# Redesigning a minibinder against uracil phosphoribosyltransferase

The target is a bacterial uracil phosphoribosyltransferase.

Target sequence: MKNLTIIDHPVIKRDLTILRDRSTENHIFRTTLRRISAVMAFEVTRDLRLRPHPVRTPLEKTQGFALAEDVVIVPVLRAGLGLVDGFLDLLPEARVGHVGLYRNELTLEPVDYYSKFPRSLNRSLVLLLDPMLATGGSGAAAITFLKRKGAKRIRFVTLLAAPEGVRRVTRAHPDVRIFSTVLDRELNEHGYILPGLGDAGDRIFGTD

Starting binder sequence: MPIKLTLKEADEKVEELKKEGWKSYVQKIKEELVYLLRKKGKDFPILIIGDFEEEEATLLIFPEEMKYFH

Predicted structure:
Amino acid sequence: MKNLTIIDHPVIKRDLTILRDRSTENHIFRTTLRRISAVMAFEVTRDLRLRPHPVRTPLEKTQGFALAEDVVIVPVLRAGLGLVDGFLDLLPEARVGHVGLYRNELTLEPVDYYSKFPRSLNRSLVLLLDPMLATGGSGAAAITFLKRKGAKRIRFVTLLAAPEGVRRVTRAHPDVRIFSTVLDRELNEHGYILPGLGDAGDRIFGTD
Amino acid sequence: MPIKLTLKEADEKVEELKKEGWKSYVQKIKEELVYLLRKKGKDFPILIIGDFEEEEATLLIFPEEMKYFH
């Protein structure tokens, strides 16, 4: 739990309960996920720096603010796509990258399956999105890949985390903060988070 | 492995896959349109990412499914 921050809020607890409920239909799952993601984005970006930005109201000129940091949102394909809309609701100026990785069967090394990133990744706050931090293998690999592409400031944002995955990512990347709405009990023998919510990708995309 | 397509080729591929029984989910993200296609009996989805700013698209097929594409 060294690098783990739990995003704690009554609205999150309510929405997480909806997401856990096996009877929640896919379109409600997606809508709820979008709403909870916006709350997660609010907390994950609490410490962003501001710069002055003068504005004119309908009545007068006044001093306002703009975000002083560039933010890049990077969903891990495919389930990470379910978090993107909520993050963009709060951070419409953020740019979006994508990461998909697989293991090369000959070399046993991670290979980028698909990647597309904005310029200046090294000067941006990178928000890596994956709803499930289960074993931590894909999360750790995605972070390693982002670092190889020049990312310096990475926050790993998850919906549910298992202790096993948190420990693995923390061991591999002690410099990376992990955010989650909950720390669940454990993984089962098949690598699923318990109590969990099933397969996030299937529930987002209707592939169950 | 990613396969580069024109936007037109991507639209045609999506329609071809739908005719073959693939169900699609579509999400707009910034200047991109992301298609996720799934078919009963297939272990992995197909992703098609159209980029309207770059005027190109990318077809993503998971490694296990690649044996069904030439």
């Amino acid at each position: 739990m060294k690098n783990l921050t739990i995003i704690d809020h009554p609205v999150i607890k309510r929405d997480l309960t909806i997401l856990r409920d096996r009877s929640t239909e896919n379109h409600i799952f997606r809508t709820t996920l979008r709403r909870i993601s916006a709350v997660m984005a609010f907390e994950v970006t609490r410490d962003l720096r501001l710069r002055p930005h003068p504005v004119r109201t309908p009545l007068e000129k006044t001093q306002g603010f703009a975000l002083a940091e560039d933010v890049v949102i990077v969903p891990v394909l495919r389930a990470g796509l379910g978090l993107v809309d909520g993050f963009l609701d709060l951070l419409p100026e953020a740019r979006v990258g994508h990461v998909g990785l697989y293991r090369n069967e000959l070399t046993l090394e991670p290979v980028d399956y698909y990647s597309k990133f904005p310029r200046s990744l090294n000067r941006s706050l990178v928000l890596l999105l994956d709803p499930m931090l289960a074993t931590g293998g894909s999360g750790a690999a995605a972070i390693t890949f982002l670092k190889r592409k020049g990312a310096k400031r990475i926050r790993f944002v998850t919906l549910l985390a298992a202790p096993e995955g948190v420990r693995r990512v923390t061991r591999a990347h002690p410099d990376v903060r992990i955010f989650s709405t909950v720390l669940d009990r454990e993984l089962n023998e098949h690598g699923y988070i318990l109590p969990g919510l099933g397969d996030a990708g299937d529930r987002i995309f209707g592939t169950d | 492995m990613p396969i580069k397509l024109t936007l037109k080729e991507a639209d045609e591929k999506v329609e071809e896959l739908k005719k073959e029984g693939w169900k699609s989910y579509v999400q707009k993200i910034k200047e991109e349109l992301v298609y996720l296609l799934r078919k009963k009996g297939k272990d992995f989805p197909i992703l098609i990412i159209g980029d309207f700013e770059e005027e190109e698209a990318t077809l993503l097929i998971f490694p296990e499914e690649m044996k069904y594409f030439h």

All structures and outcomes here are computed rather than measured, with effects on binding inferred from models of the complex.

## The strands and their connecting loop

The first step makes R38A+T58V, and the modelled interface improves. Binder position 38, on strand 3, still rests against target T207 as alanine, so that contact does not need the long arginine. On strand 5, valine keeps threonine's contact with target Y114 while replacing a hydroxyl with a methyl, which may suit the aromatic ring better. Elsewhere, binder F62 gains target R78, and binder F69 gains target G137 and S138. Both changes enter the parent, the best design so far, from which each step begins.

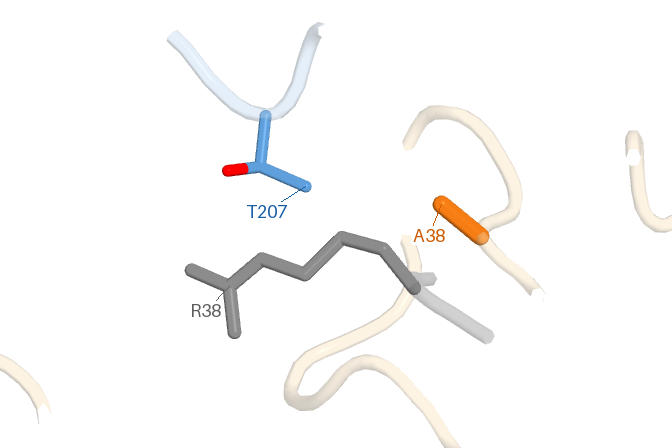
R38A beside target T207, with the old side chain in gray, the new one in orange and the target in blue. Here and below, any dashes link polar atoms that lie close in one sampled model; the text goes by what most predictions agree on, which may be fewer bonds.

With I29T+K30R, predicted binding is reduced. In the parent, I29 on strand 2 lies against target V84 and V96; the smaller, more polar threonine keeps only V96. Binder K30, in the following loop, runs along target L88 and V96 and hydrogen bonds to the backbone of P92 and A94. Arginine only grazes target P92 and E93, suggesting that positive charge alone cannot replace lysine's fit. The binder also shifts, and its Q27 loses a hydrogen bond to target D85. Neither change is kept.

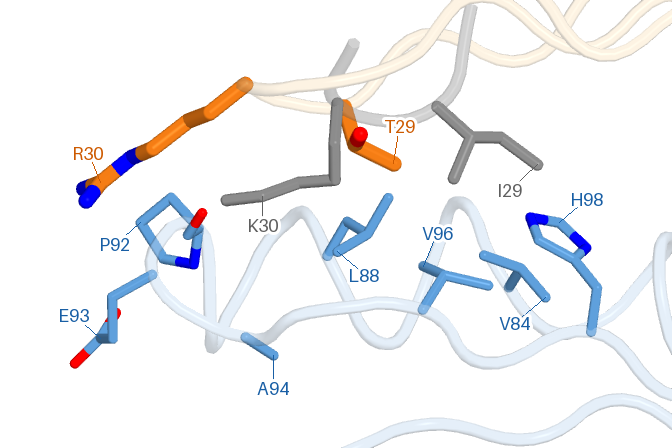
I29T+K30R among target V84, L88, P92, E93, A94 and V96.

L47M+Y68L leaves predicted binding essentially unchanged. On strand 4, methionine preserves leucine's contact with target L77 and extends to R78. In the binder's C-terminal loop, L68 meets target R103, where tyrosine had no stable partner. Added contacts need not mean a better interface, and the parent stays as it is.

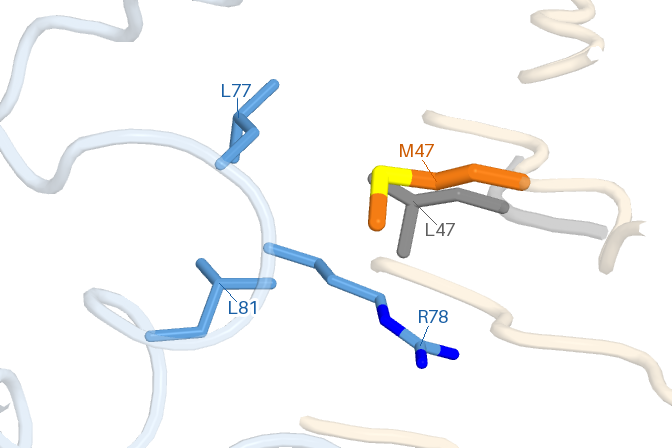
L47M with target L77, R78 and L81.

## Strand 2 and the C-terminal loop

Next comes Y25A+K67S, and predicted affinity holds about level. Alanine removes the strand 2 ring that lay against target R30 and F205. In the loop, serine exchanges lysine's faint contacts with target D199 and D202 for equally faint ones with H190 and G191. The binder repositions, its Y68 gaining target S138 while its M66 leaves target Y102 and Y113. Y25 appears dispensable in this combination, but the pair is not adopted.

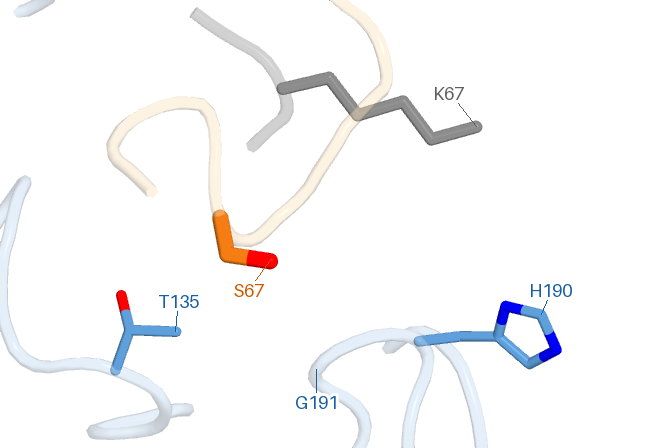
K67S near target T135, H190 and G191, with the old binder overlaid on the new pose.

After M66H+F69E, the modelled interface deteriorates. Both original loop residues are hydrophobic: binder M66 contacts target G100, L101, Y102 and Y113, and binder F69 spreads over a patch including target L101, Y102, R103 and P110. Histidine keeps target Y102 and hydrogen bonds to E105, glutamate lies against target T135, and backbone hydrogen bonds form with target R103 and S138. These polar interactions probably fail to repay the lost nonpolar packing, since polar groups must shed water to pair up. The parent is retained.

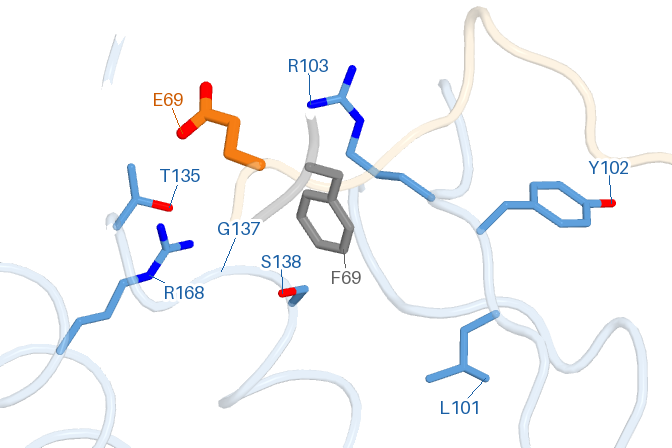
F69E among target L101, Y102, R103, T135, G137 and S138.

## The strands facing target L77, R78 and L81

L36H+L37F follows, and predicted affinity rises sharply. On strand 3, L36 touched target R78 and F205; histidine keeps F205 and trades R78 for L81. Its compact, flat ring may fit well between these hydrophobic neighbours. Binder position 37 has no lasting target contact as either residue, so any effect there is presumably indirect. Binder L47 also loses target L77, and binder H70 loses a backbone hydrogen bond to target T135. The contacts do not explain so large a gain, and neither change can take sole credit. Both join the parent.

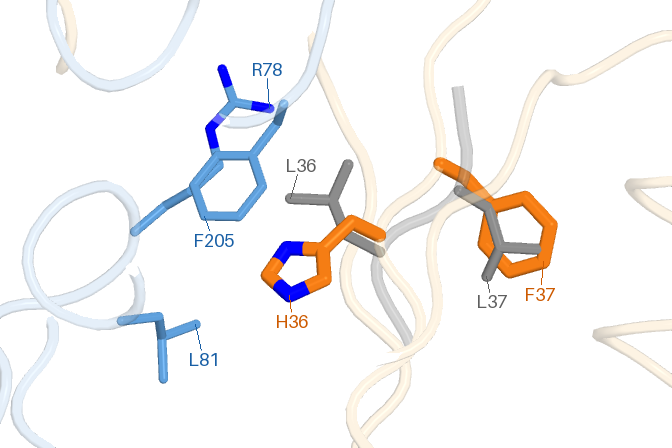
L36H+L37F with target R78, L81 and F205.

With K8E+P45A+G50A, predicted binding is improved. Binder position 8, in the helix, and position 50, on strand 4, make no consistent target contact before or after. A45 touches target R78 just as proline did, while nearby binder L47 now settles against target L77 and L81. Replacing a restrictive proline and a flexible glycine may make strand 4 more regular, although the individual effects cannot be separated. All three changes carry forward.

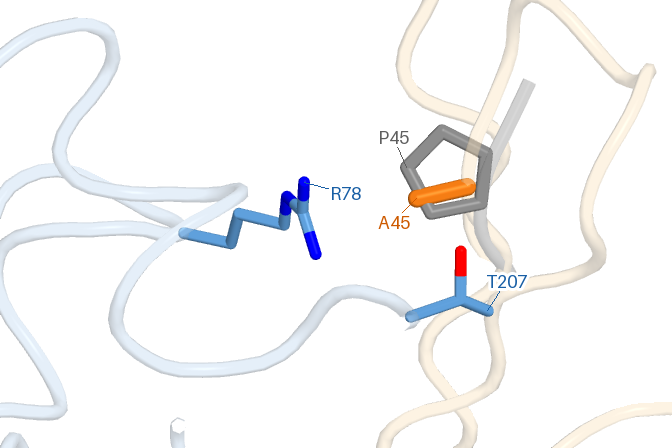
P45A with target R78 and T207.

P2I+I49V makes predicted affinity fall. Near the binder's N terminus, isoleucine contacts target Y113 and Y114, as proline did. On strand 4, the shorter valine gives up isoleucine's glancing contacts with target L77, H98 and Y114. This may leave a small gap, but binder A38 and K67 gain target T207 and D199 respectively, so the contacts offer no clear explanation. The pair is discarded.

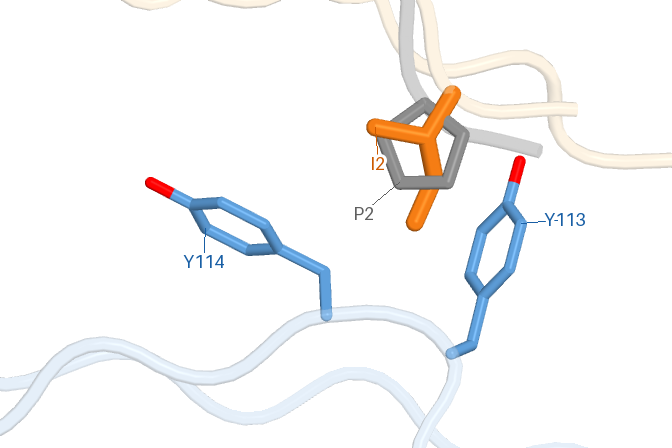
P2I beside target Y113 and Y114.

Under Q27W+H36M+K39Y, the modelled interface deteriorates badly. Binder Q27, on strand 2, hydrogen bonds to target D85 and the backbone of L81. Tryptophan replaces these bonds with broad packing against target R30, L81, G82, I204 and F205. Binder M36 loses histidine's contacts, while loop residue Y39 presses closer to target T207 than lysine did and hydrogen bonds to target R78. The binder moves, drawing its I29 and K30 off target V96. Tryptophan's bulk plausibly displaces the sheet, though the loss of H36 may matter too. The parent stands.

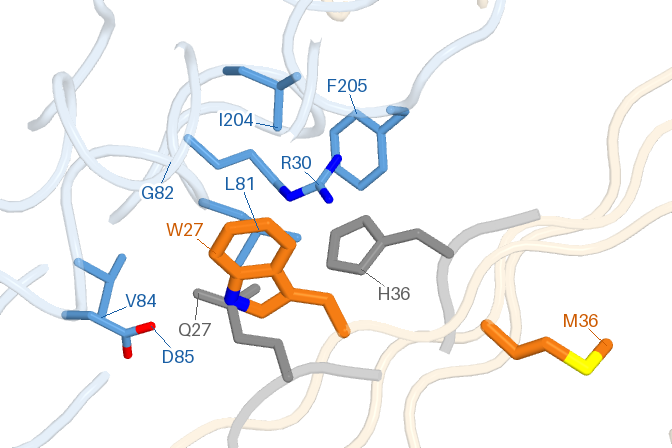
Q27W+H36M among target R30, L81, G82, D85, I204 and F205.

The next step is K30I+L47W, and predicted binding is greatly reduced. The binder cannot be placed reliably on the target, so there are no new contacts to interpret. Isoleucine lacks the amino group that lysine offers to the backbone of target P92 and A94, and tryptophan may be too large for leucine's place against target L77 and L81. Either could be responsible, and neither is kept.

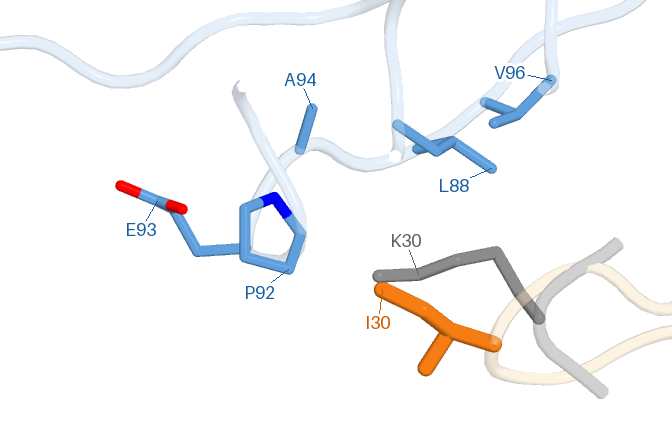
K30I with target L88, P92, E93, A94 and V96.

## Around target H98, Y113 and Y114

On making E32D+L60M, predicted affinity falls steeply. Binder E32, on strand 3, hydrogen bonds to target H98 and forms a salt bridge with target K116. Aspartate has the same charge but holds neither partner, perhaps because it is one methylene shorter. On strand 5, M60 retains leucine's contacts with target Y113 and Y114 and adds L77. The binder shifts, and strand 2 loses contacts with target L81, V96 and F205. The lost polar interactions are the likelier cause, though methionine is not cleared. Both changes are dropped.

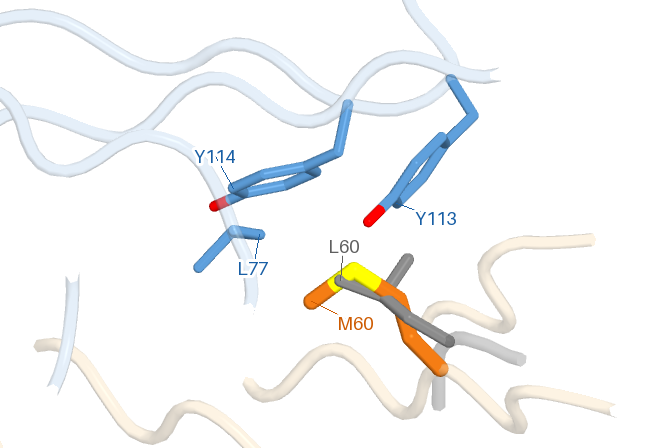
L60M beside target L77, Y113 and Y114.

With H36Y+L60R, the modelled interface deteriorates severely. Tyrosine keeps target F205 and hydrogen bonds to R78, but gives up L81. Arginine keeps target Y113 and loses Y114, bringing a charge to a place where leucine packed against both rings. As the binder moves, its K30, A45 and L47 part from target V96, R78 and L77 respectively. The larger side chains may prevent the sheet from seating as before, and the parent is unchanged.

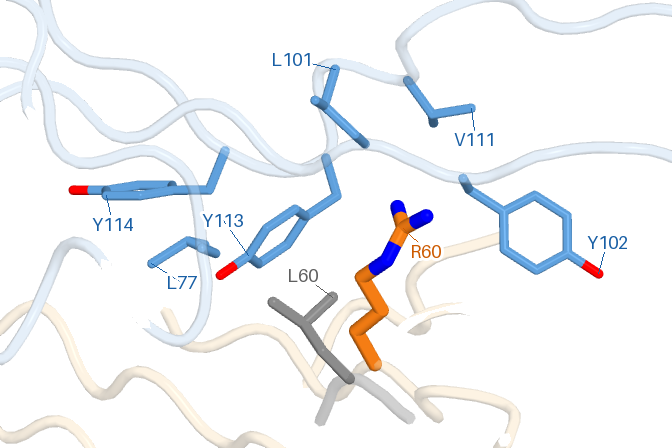
L60R among target L77, L101, Y102, V111, Y113 and Y114.

## The outer loops and the sheet

K40R+F69N leaves predicted binding about the same. Binder K40 forms a salt bridge from its loop to target D208, whereas arginine merely brushes target T207. Asparagine exchanges phenylalanine's packing against target R103 and T135 for light contacts around T135 and Y192. A new salt bridge between binder E56 and target K116 may compensate, or these loop contacts may contribute little in this parent. The changes are not carried forward.

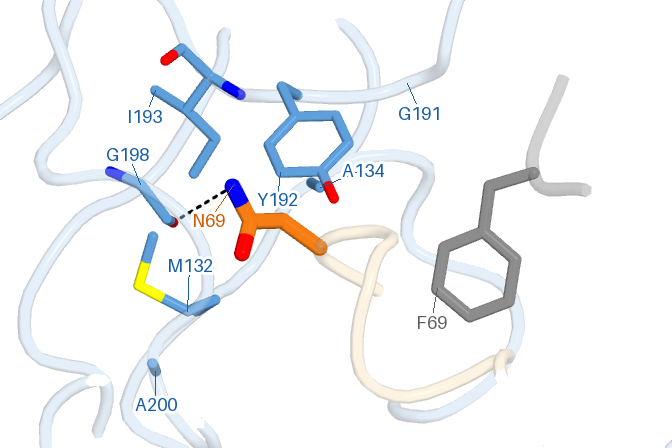
F69N near target A134, G191 and Y192, with the old binder overlaid on the new pose.

Following E32L+H70D, predicted binding is reduced. Leucine still touches target H98, but its side chain can form neither the hydrogen bond nor the salt bridge to target K116. The binder's terminal residue stays loosely engaged, skimming target T135 as histidine and target R22 as aspartate. The binder shifts, its A45 leaving target R78 and its F69 leaving target R103. Together with the E32D step, this suggests that binder position 32 needs both charge and reach. The parent is retained.

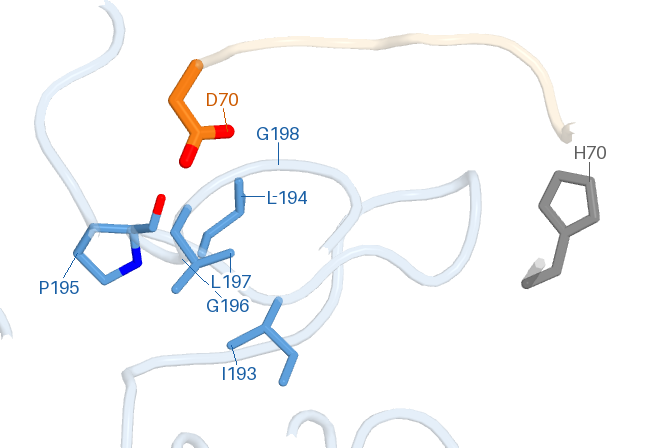
H70D with target I193 through G198, with the old binder overlaid on the new pose.

With Y25A+I49E, predicted affinity falls a long way. Alanine again loses target R30 and F205, and glutamate finds no stable partner where isoleucine lightly met target L77, H98 and Y114. The binder moves, and its K30, A45 and L47 each lose packing. Because Y25A was tolerated earlier, suspicion falls on the new charge beside a largely nonpolar patch. The parent has changed since then, however, so Y25 may now matter more. Neither change is adopted.

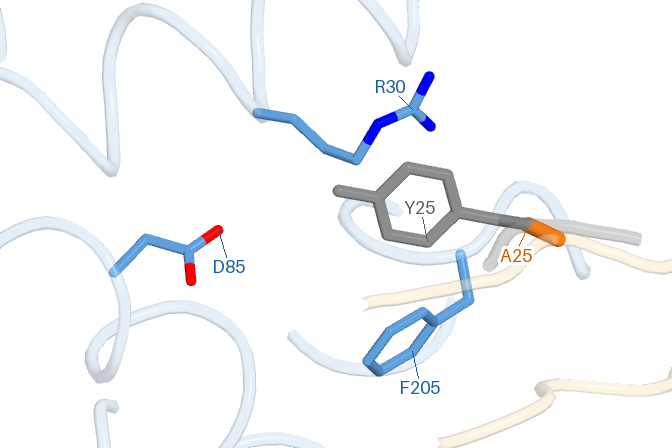
Y25A with target R30, D85 and F205.

## The interface as a whole

The best design carries K8E+L36H+L37F+R38A+P45A+G50A+T58V. Its interface is modelled with confidence, and its predicted binding is greatly improved over the start.

Final binder sequence: MPIKLTLEEADEKVEELKKEGWKSYVQKIKEELVYHFAKKGKDFAILIIADFEEEEAVLLIFPEEMKYFH

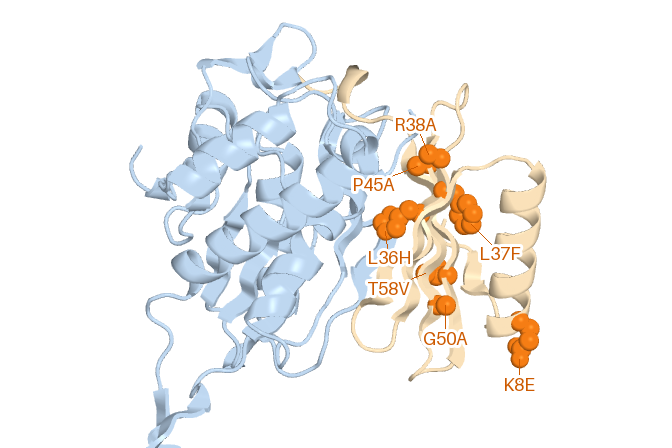
The final complex, with the target in pale blue, the binder in pale orange and side chains that differ from the start as orange spheres.

The predictions favor a sheet that combines close packing with well-placed polar side chains, although each preference is inferred from changes made in groups. On the polar side, they favor binder glutamine 27 for target D85 and the L81 backbone, lysine 30 for the backbone of target P92 and A94, and glutamate 32 for target H98 and K116.

For packing, they favor moderately sized binder residues: I29 against target V84 and V96, H36 against target L81 and F205, L47 against target L77 and L81, and V58 and L60 over the target's Y113 and Y114 patch. Methionine appears tolerated at binder position 47, alanine suffices at 38 and 45, and isoleucine is the safest choice at 49. Binder F37 and A50 are worth retaining because they accompany gains, even without steady target contact.

The predictions argue against enlarging binder positions 27 and 47 to tryptophan or 36 to tyrosine, and against adding charge at 49, 60 or 69. They also discourage treating arginine at 30 or aspartate at 32 as harmless swaps. Above all, they favor keeping the central contacts intact over gaining new ones that unseat the sheet.